Client: How does a nanobody grip a site where acidic and basic side chains lie among tyrosines and aliphatic residues? My target is a MarR family protein from Methanobrevibacter.

Target sequence: MIEIKLKRKTNGEKIIKELEAIYGTKQRLERIVERNPKDAKAYYDLDDWNYYKDHLDEEVTEEDVLIRDKFLFDKGEIDILNSIKENNPKNLTELAKLVDKNISNILSTIDKLEKEGLIKIEEGNKNSKIPILTYDAIEIAI

Starting nanobody: EVQLVESGGGLVQAGGSLRLSCVASGIILENYSIAWYRQPPGNERDWVATIYRDVTRYADSVKGRFTVSRDNAKNTLYLQMNSLEPEDTATYYCWDEKRNIWGQGTLVTVSS

Co-folded model of the target and the binder:
Amino acid sequence: MIEIKLKRKTNGEKIIKELEAIYGTKQRLERIVERNPKDAKAYYDLDDWNYYKDHLDEEVTEEDVLIRDKFLFDKGEIDILNSIKENNPKNLTELAKLVDKNISNILSTIDKLEKEGLIKIEEGNKNSKIPILTYDAIEIAI
Amino acid sequence: EVQLVESGGGLVQAGGSLRLSCVASGIILENYSIAWYRQPPGNERDWVATIYRDVTRYADSVKGRFTVSRDNAKNTLYLQMNSLEPEDTATYYCWDEKRNIWGQGTLVTVSS
């Protein structure tokens, strides 16, 4: 079994901006918490918001661990991750061009990377889909 | 592969107690929103409880009777069910919200 550690250095300011991207405003998140009794993550995120709004400079290291019996990444997946990091593509069509592939050929890879938690997809202008890395570093223990 | 496996179901008399387990592989449970759902015979799945890190949430029908806990060392989620009623009869599932992955379920039957 292989441990794949996804590591990210962040801080209170970035955490707040990420919460704003997910929920819009703290007031909207408060309403989500009130209306969705089953959403434990929303409750946790509201506590994070209340804390980090007053601790913007506090440094935080975030880590997740995936346990697999094989490597997750082939060359195509690595190329996509590197291109997102280096070029900040504005949409999936631009990303496909950057890695010299048809958009249809990368969609399954994008889906896999998103499900594994390595990227997230945000809505941009005109309903474009913006791929964003979720972690700074990937460490593999053999 | 991410997998969730429930166990601990069985037949119990009303007023009794039972503890269900959900063992995870492929992920660390503490980092994800994981829920217990139940499906009574012939009905839809109903939400029971959710845990994310140190936050737990419960459906009104089970508050005070059911408790969710997590053993991080065993990567296992527990559902302690006390004061069981016949209406608690169902197949109980754990669910990884992020990946939309369900376990196979464990049957709980509460008799009068």

Consultant: It has to cover the nonpolar surface while leaving charged groups either paired or in water. Every structure and outcome here is computed, and none is confirmed by experiment. Numbering runs sequentially along each chain, without an antibody scheme.

Initially, the binder's CDR2 loop rests on target A40, K41, Y43 and Y44, while CDR1 meets the strand around target D64.

Client: Each trial builds on the best design so far, the incumbent. Does the mutation Y32R hurt binding?

Consultant: Yes, predicted binding suffers. In CDR1, Y32 lies against target D64 and hydrogen-bonds to it. Arginine might seem suited to an aspartate, but the variant has no reliable pose to explain the loss. The starting design stays.

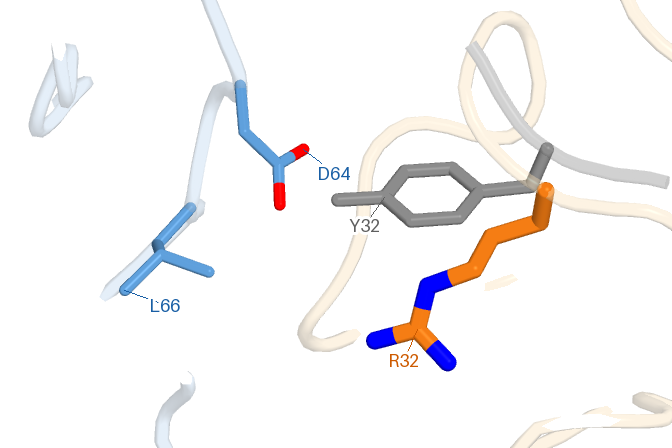
Y32R beside target D64 and L66, with the old side chain gray, the new one orange and target residues blue. Here and below, any dashes link polar atoms that lie close in one sampled model; some don't hold up in repeat predictions, and the text doesn't count them.

Client: Explain whether N100D gains or loses affinity.

Consultant: Neither; predicted affinity is about the same. Neither amide nor acid at this CDR3 position keeps contact with the target, and the mutation is not retained.

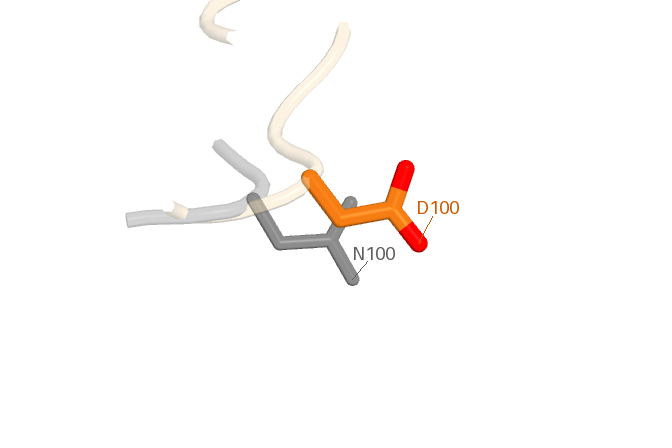
N100D, with no target residue near enough to draw.

Client: Gain, loss or no change from K98E?

Consultant: Essentially no change is predicted. K98 in CDR3 only grazes target G117, and glutamate finds no lasting partner, so there is probably little to disrupt. Lysine stays.

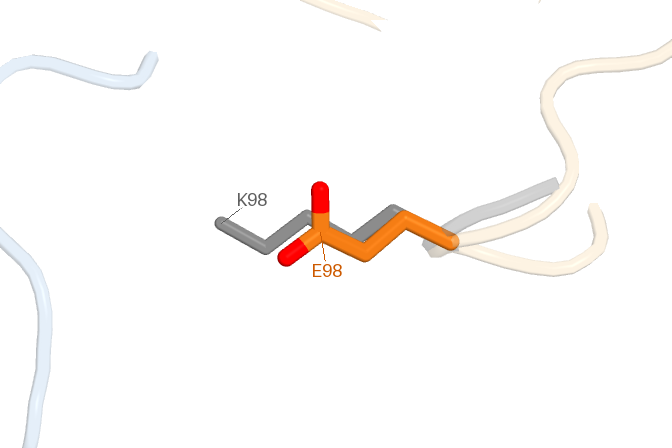
K98E, with the old binder laid onto the new pose and no target residue close enough to show.

Client: Does E30R weaken binding?

Consultant: No, it is predicted to help. The CDR1 glutamate has no stable contact, whereas arginine forms a salt bridge with target D64, suggesting a benefit from complementary charge. The pose shifts: binder I28 trades target V65 for L6, D64 and L66, while binder G26 and Y32 lose hydrogen bonds to target R68 and D64, respectively. E30R is carried forward.

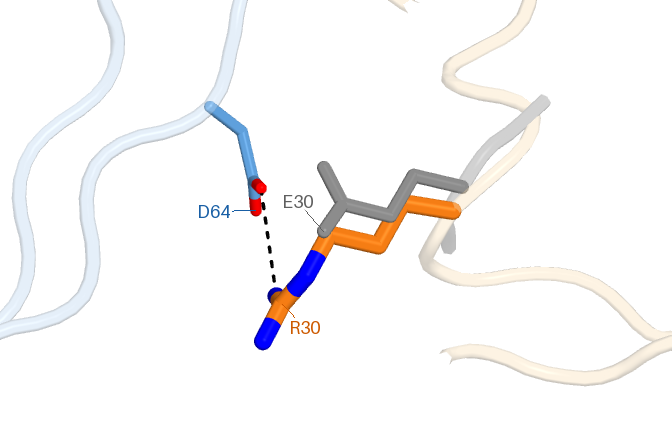
E30R and target D64, with the old binder laid onto the new pose.

Client: Does D54G gain or lose affinity against that incumbent?

Consultant: It loses a great deal of predicted affinity and is dropped. D54 in CDR2 merely brushes target Y44, and the variant cannot be placed confidently, so contacts don't explain it. Glycine may make the loop too flexible.

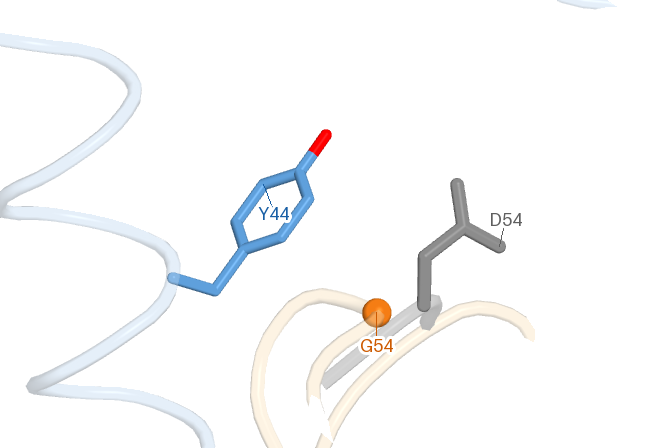
D54G near target Y44, with the variant laid onto the earlier design's pose.

Client: I28N: gain, loss or no change?

Consultant: A predicted loss. In CDR1, I28 nestles against target L6, D64, L66 and Y135. Asparagine offers just a hydrogen bond to D64, and binder N75 also leaves target I67. That bond apparently cannot repay the lost packing, so isoleucine stays.

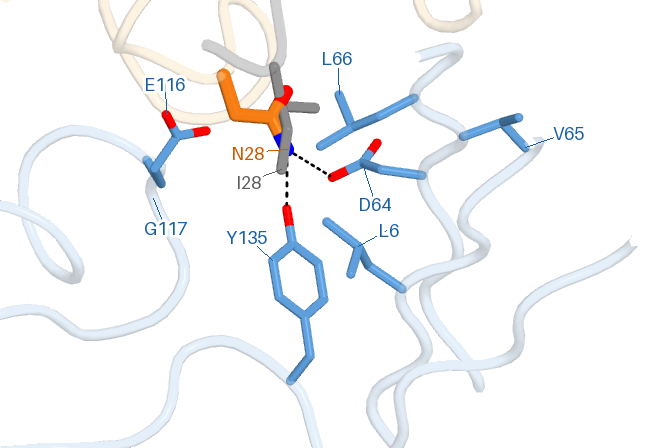
I28N among target L6, D64, L66 and Y135.

Client: Is R53T harmful to binding?

Consultant: Yes, modelled binding is far weaker. R53 in CDR2 packs against and hydrogen-bonds to target Y44, and forms a salt bridge with target E62. Threonine presumably lacks the reach and charge for this, though its pose is uncertain. Arginine stays.

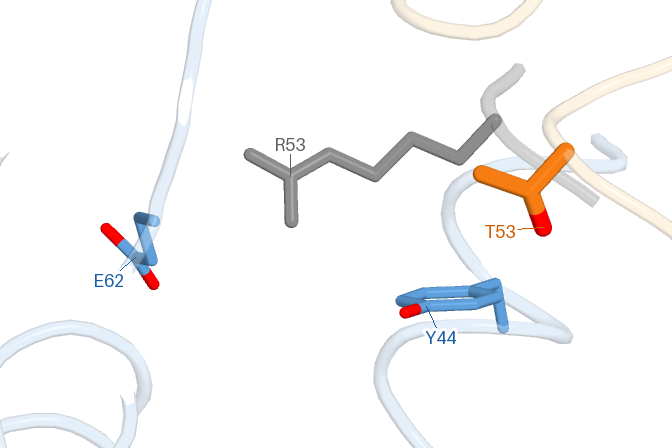
R53T with target Y44 and E62.

Client: Explain whether affinity rises or falls with Y32N.

Consultant: Neither; computed affinity is roughly conserved. In this incumbent, Y32 only skims target E114 through G117, which may be why an asparagine without steady contacts is tolerated. Binder G26 and N75 lose their contacts with target I67, and binder I28 with target L6, at no evident cost. The incumbent stands.

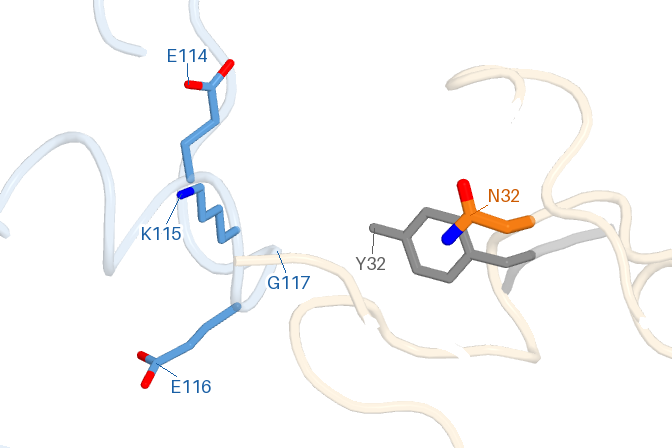
Y32N near target E114, K115, E116 and G117.

Client: Is K98L a gain, a loss or no change?

Consultant: A predicted gain. Lysine has no persistent contact here, but leucine settles against target K115 and G117. Since glutamate makes no difference, nonpolar packing seems more relevant than removing positive charge.

The binder also repositions. Its I27 meets target L66, its L29 packs against target D64, and its R30 makes a backbone hydrogen bond to D64. Binder G26 loses its backbone bond with target I67, and binder I28 its packing against target L6 and D64. K98L joins E30R.

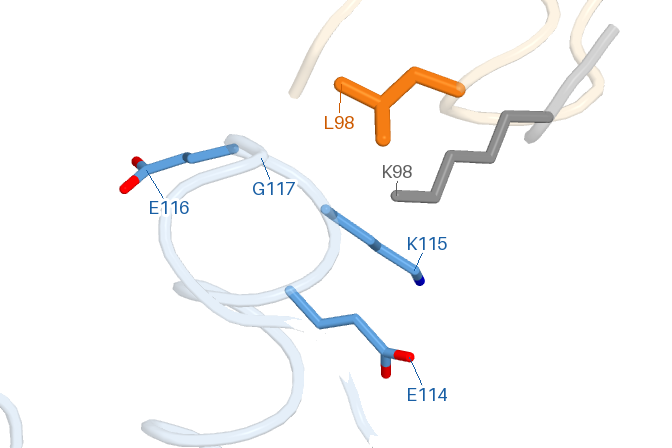
K98L beside target E114 through G117, with the old binder laid onto the new pose.

Client: Does Y32H/N100D hurt binding?

Consultant: Yes, weaker binding is predicted. Binder position 32 exchanges a faint touch on target G117 for one on K115, while position 100 remains unengaged. The pose moves, undoing the new contacts of binder I27, L29 and R30, although binder I28 gains packing against target L66. This trial alone cannot apportion blame, and neither mutation is kept.

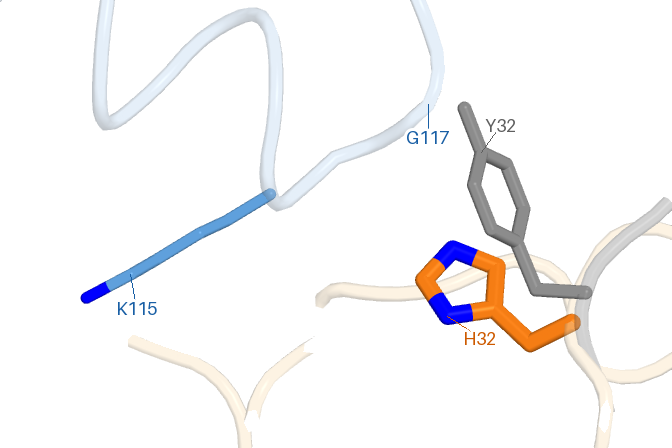
Y32H from the paired mutation, near target K115 and G117.

Client: Does Y32H alone gain or lose affinity?

Consultant: It loses predicted affinity, so the setback does not require N100D. Histidine gives up tyrosine's light touch on target G117, and the same CDR1 contacts vanish, despite binder I28 meeting target L66 and R30 bridging to target D64. Given the earlier tolerance of asparagine, tyrosine's value probably depends on the pose and the replacement. Y32 stays.

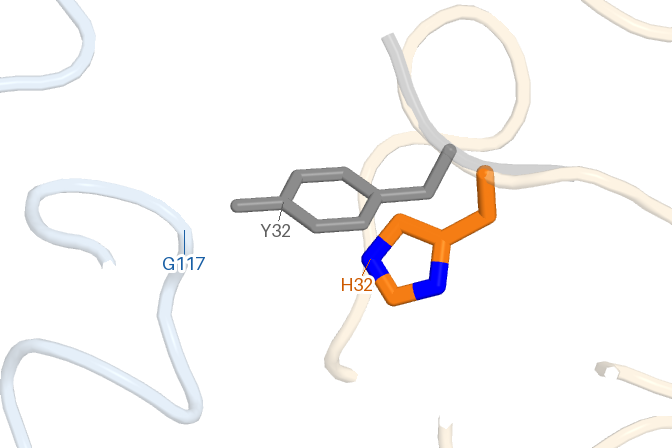
Y32H near target G117.

Client: Gain, loss or no change from N31Q/I34M?

Consultant: A computed gain. Both lie in CDR1. The longer Q31 preserves asparagine's hydrogen bond to target Y135 and adds packing against it, while neither residue at position 34 steadily touches the target. In the binder's framework, N72 gains a hydrogen bond to target D64, and A73 rests on target I67. Neither mutation is isolated for credit; both are carried forward.

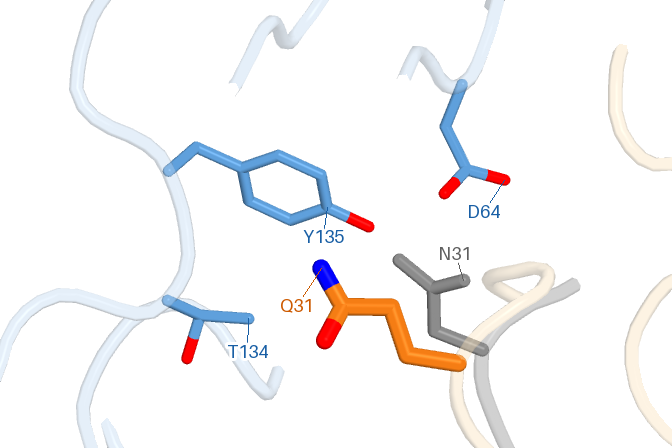
N31Q with target D64, T134 and Y135.

Client: Does I27L/I28P impair binding?

Consultant: Yes, predicted binding falls sharply. In CDR1, I27 fits against target L66, L72 and F73, and leucine loses that hold. Proline packs against L66, which I28 by now only grazes, and binder R30 gains a salt bridge to target D64, but binder L29 loses its packing. Altered branching, a stiffer backbone or both could be responsible. The pair is discarded.

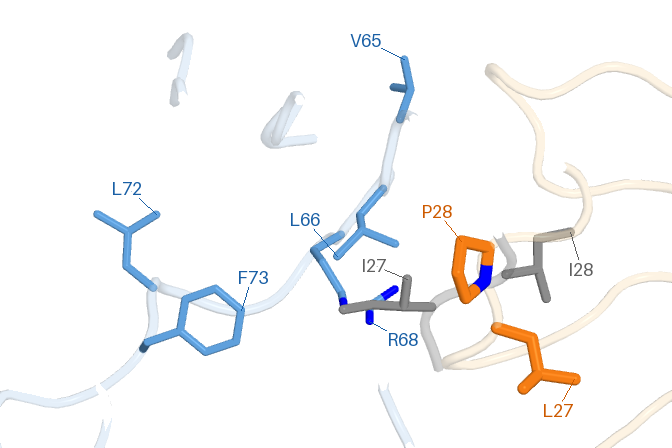
I27L/I28P beside target V65, L66, R68, L72 and F73.

Client: Explain whether Y52D/R53K gains or loses affinity.

Consultant: It is predicted to lose heavily. In CDR2, Y52 covers target A40, K41 and Y44, while R53 lies against Y44 and pairs with target E62. Aspartate removes the aromatic ring, and lysine keeps the charge but changes its geometry. Either could matter, and no dependable pose emerges. The incumbent stands.

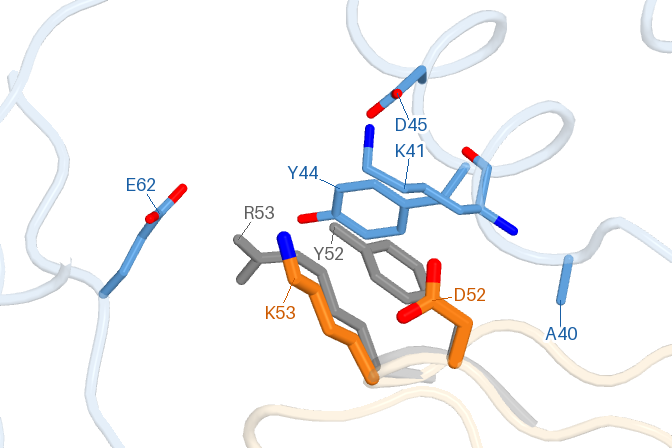
Y52D/R53K near target A40, K41, Y44 and E62, with the variant laid onto the earlier design's pose.

Client: And L29N: gain, loss or no change?

Consultant: A large predicted loss. L29 in CDR1 sits against target D64, G117 and Y135, whereas asparagine scarcely reaches D64. Binder R30 swaps its backbone bond to D64 for a salt bridge, N72 loses its bond to D64, and Y32 its packing against G117. Binder R57 gains contact with target K38, but leucine's nonpolar bulk seems needed to seat CDR1, and it stays.

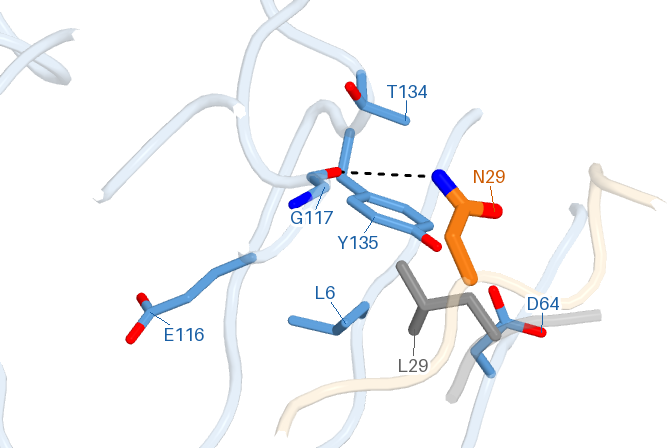
L29N among target L6, D64, G117 and Y135.

Client: Which design is best overall?

Consultant: E30R/N31Q/I34M/K98L, which has a confidently modelled interface and is predicted to bind far better than the start.

Its sequence: EVQLVESGGGLVQAGGSLRLSCVASGIILRQYSMAWYRQPPGNERDWVATIYRDVTRYADSVKGRFTVSRDNAKNTLYLQMNSLEPEDTATYYCWDELRNIWGQGTLVTVSS

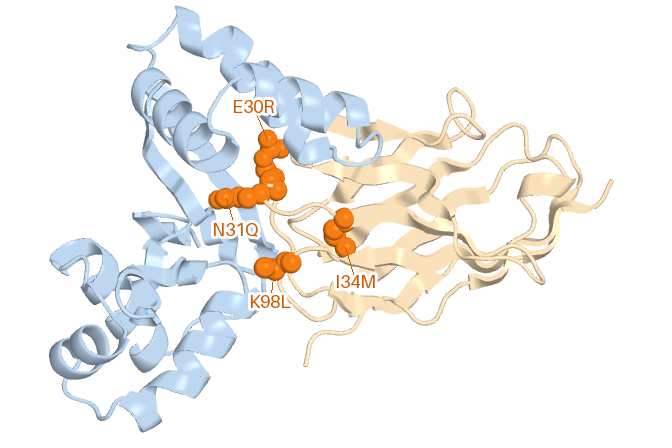
The whole final complex, target pale blue and binder pale orange, with side chains that differ from the start as orange spheres.

Client: What does this target want from a binder?

Consultant: The predictions favor nonpolar packing supported by polar bonds. In CDR1, that means isoleucine at 27 against target L66, L72 and F73, leucine at 29 against G117 and Y135, and arginine at 30 beside D64. Binder Q31, favored together with M34, offers a long amide to target Y135, and binder Y32 bonds to the backbone of target G117. In CDR3, leucine at 98 covers target K115 through G117.

In CDR2, they favor aromatic Y52 on the target helix and long, positive R53 reaching target Y44 and E62. Binder W47, T50, V55 and R57 add contacts around that helix, and N72, A73 and N75 along the D64 strand, though their preferences are untested.

The predictions argue against asparagine at binder 28 or 29, arginine or histidine at 32, threonine at 53, glycine at 54, and the pairs I27L/I28P and Y52D/R53K. They also caution against trading packing for a salt bridge to target D64, which several designs with weaker predicted binding make and the best does without.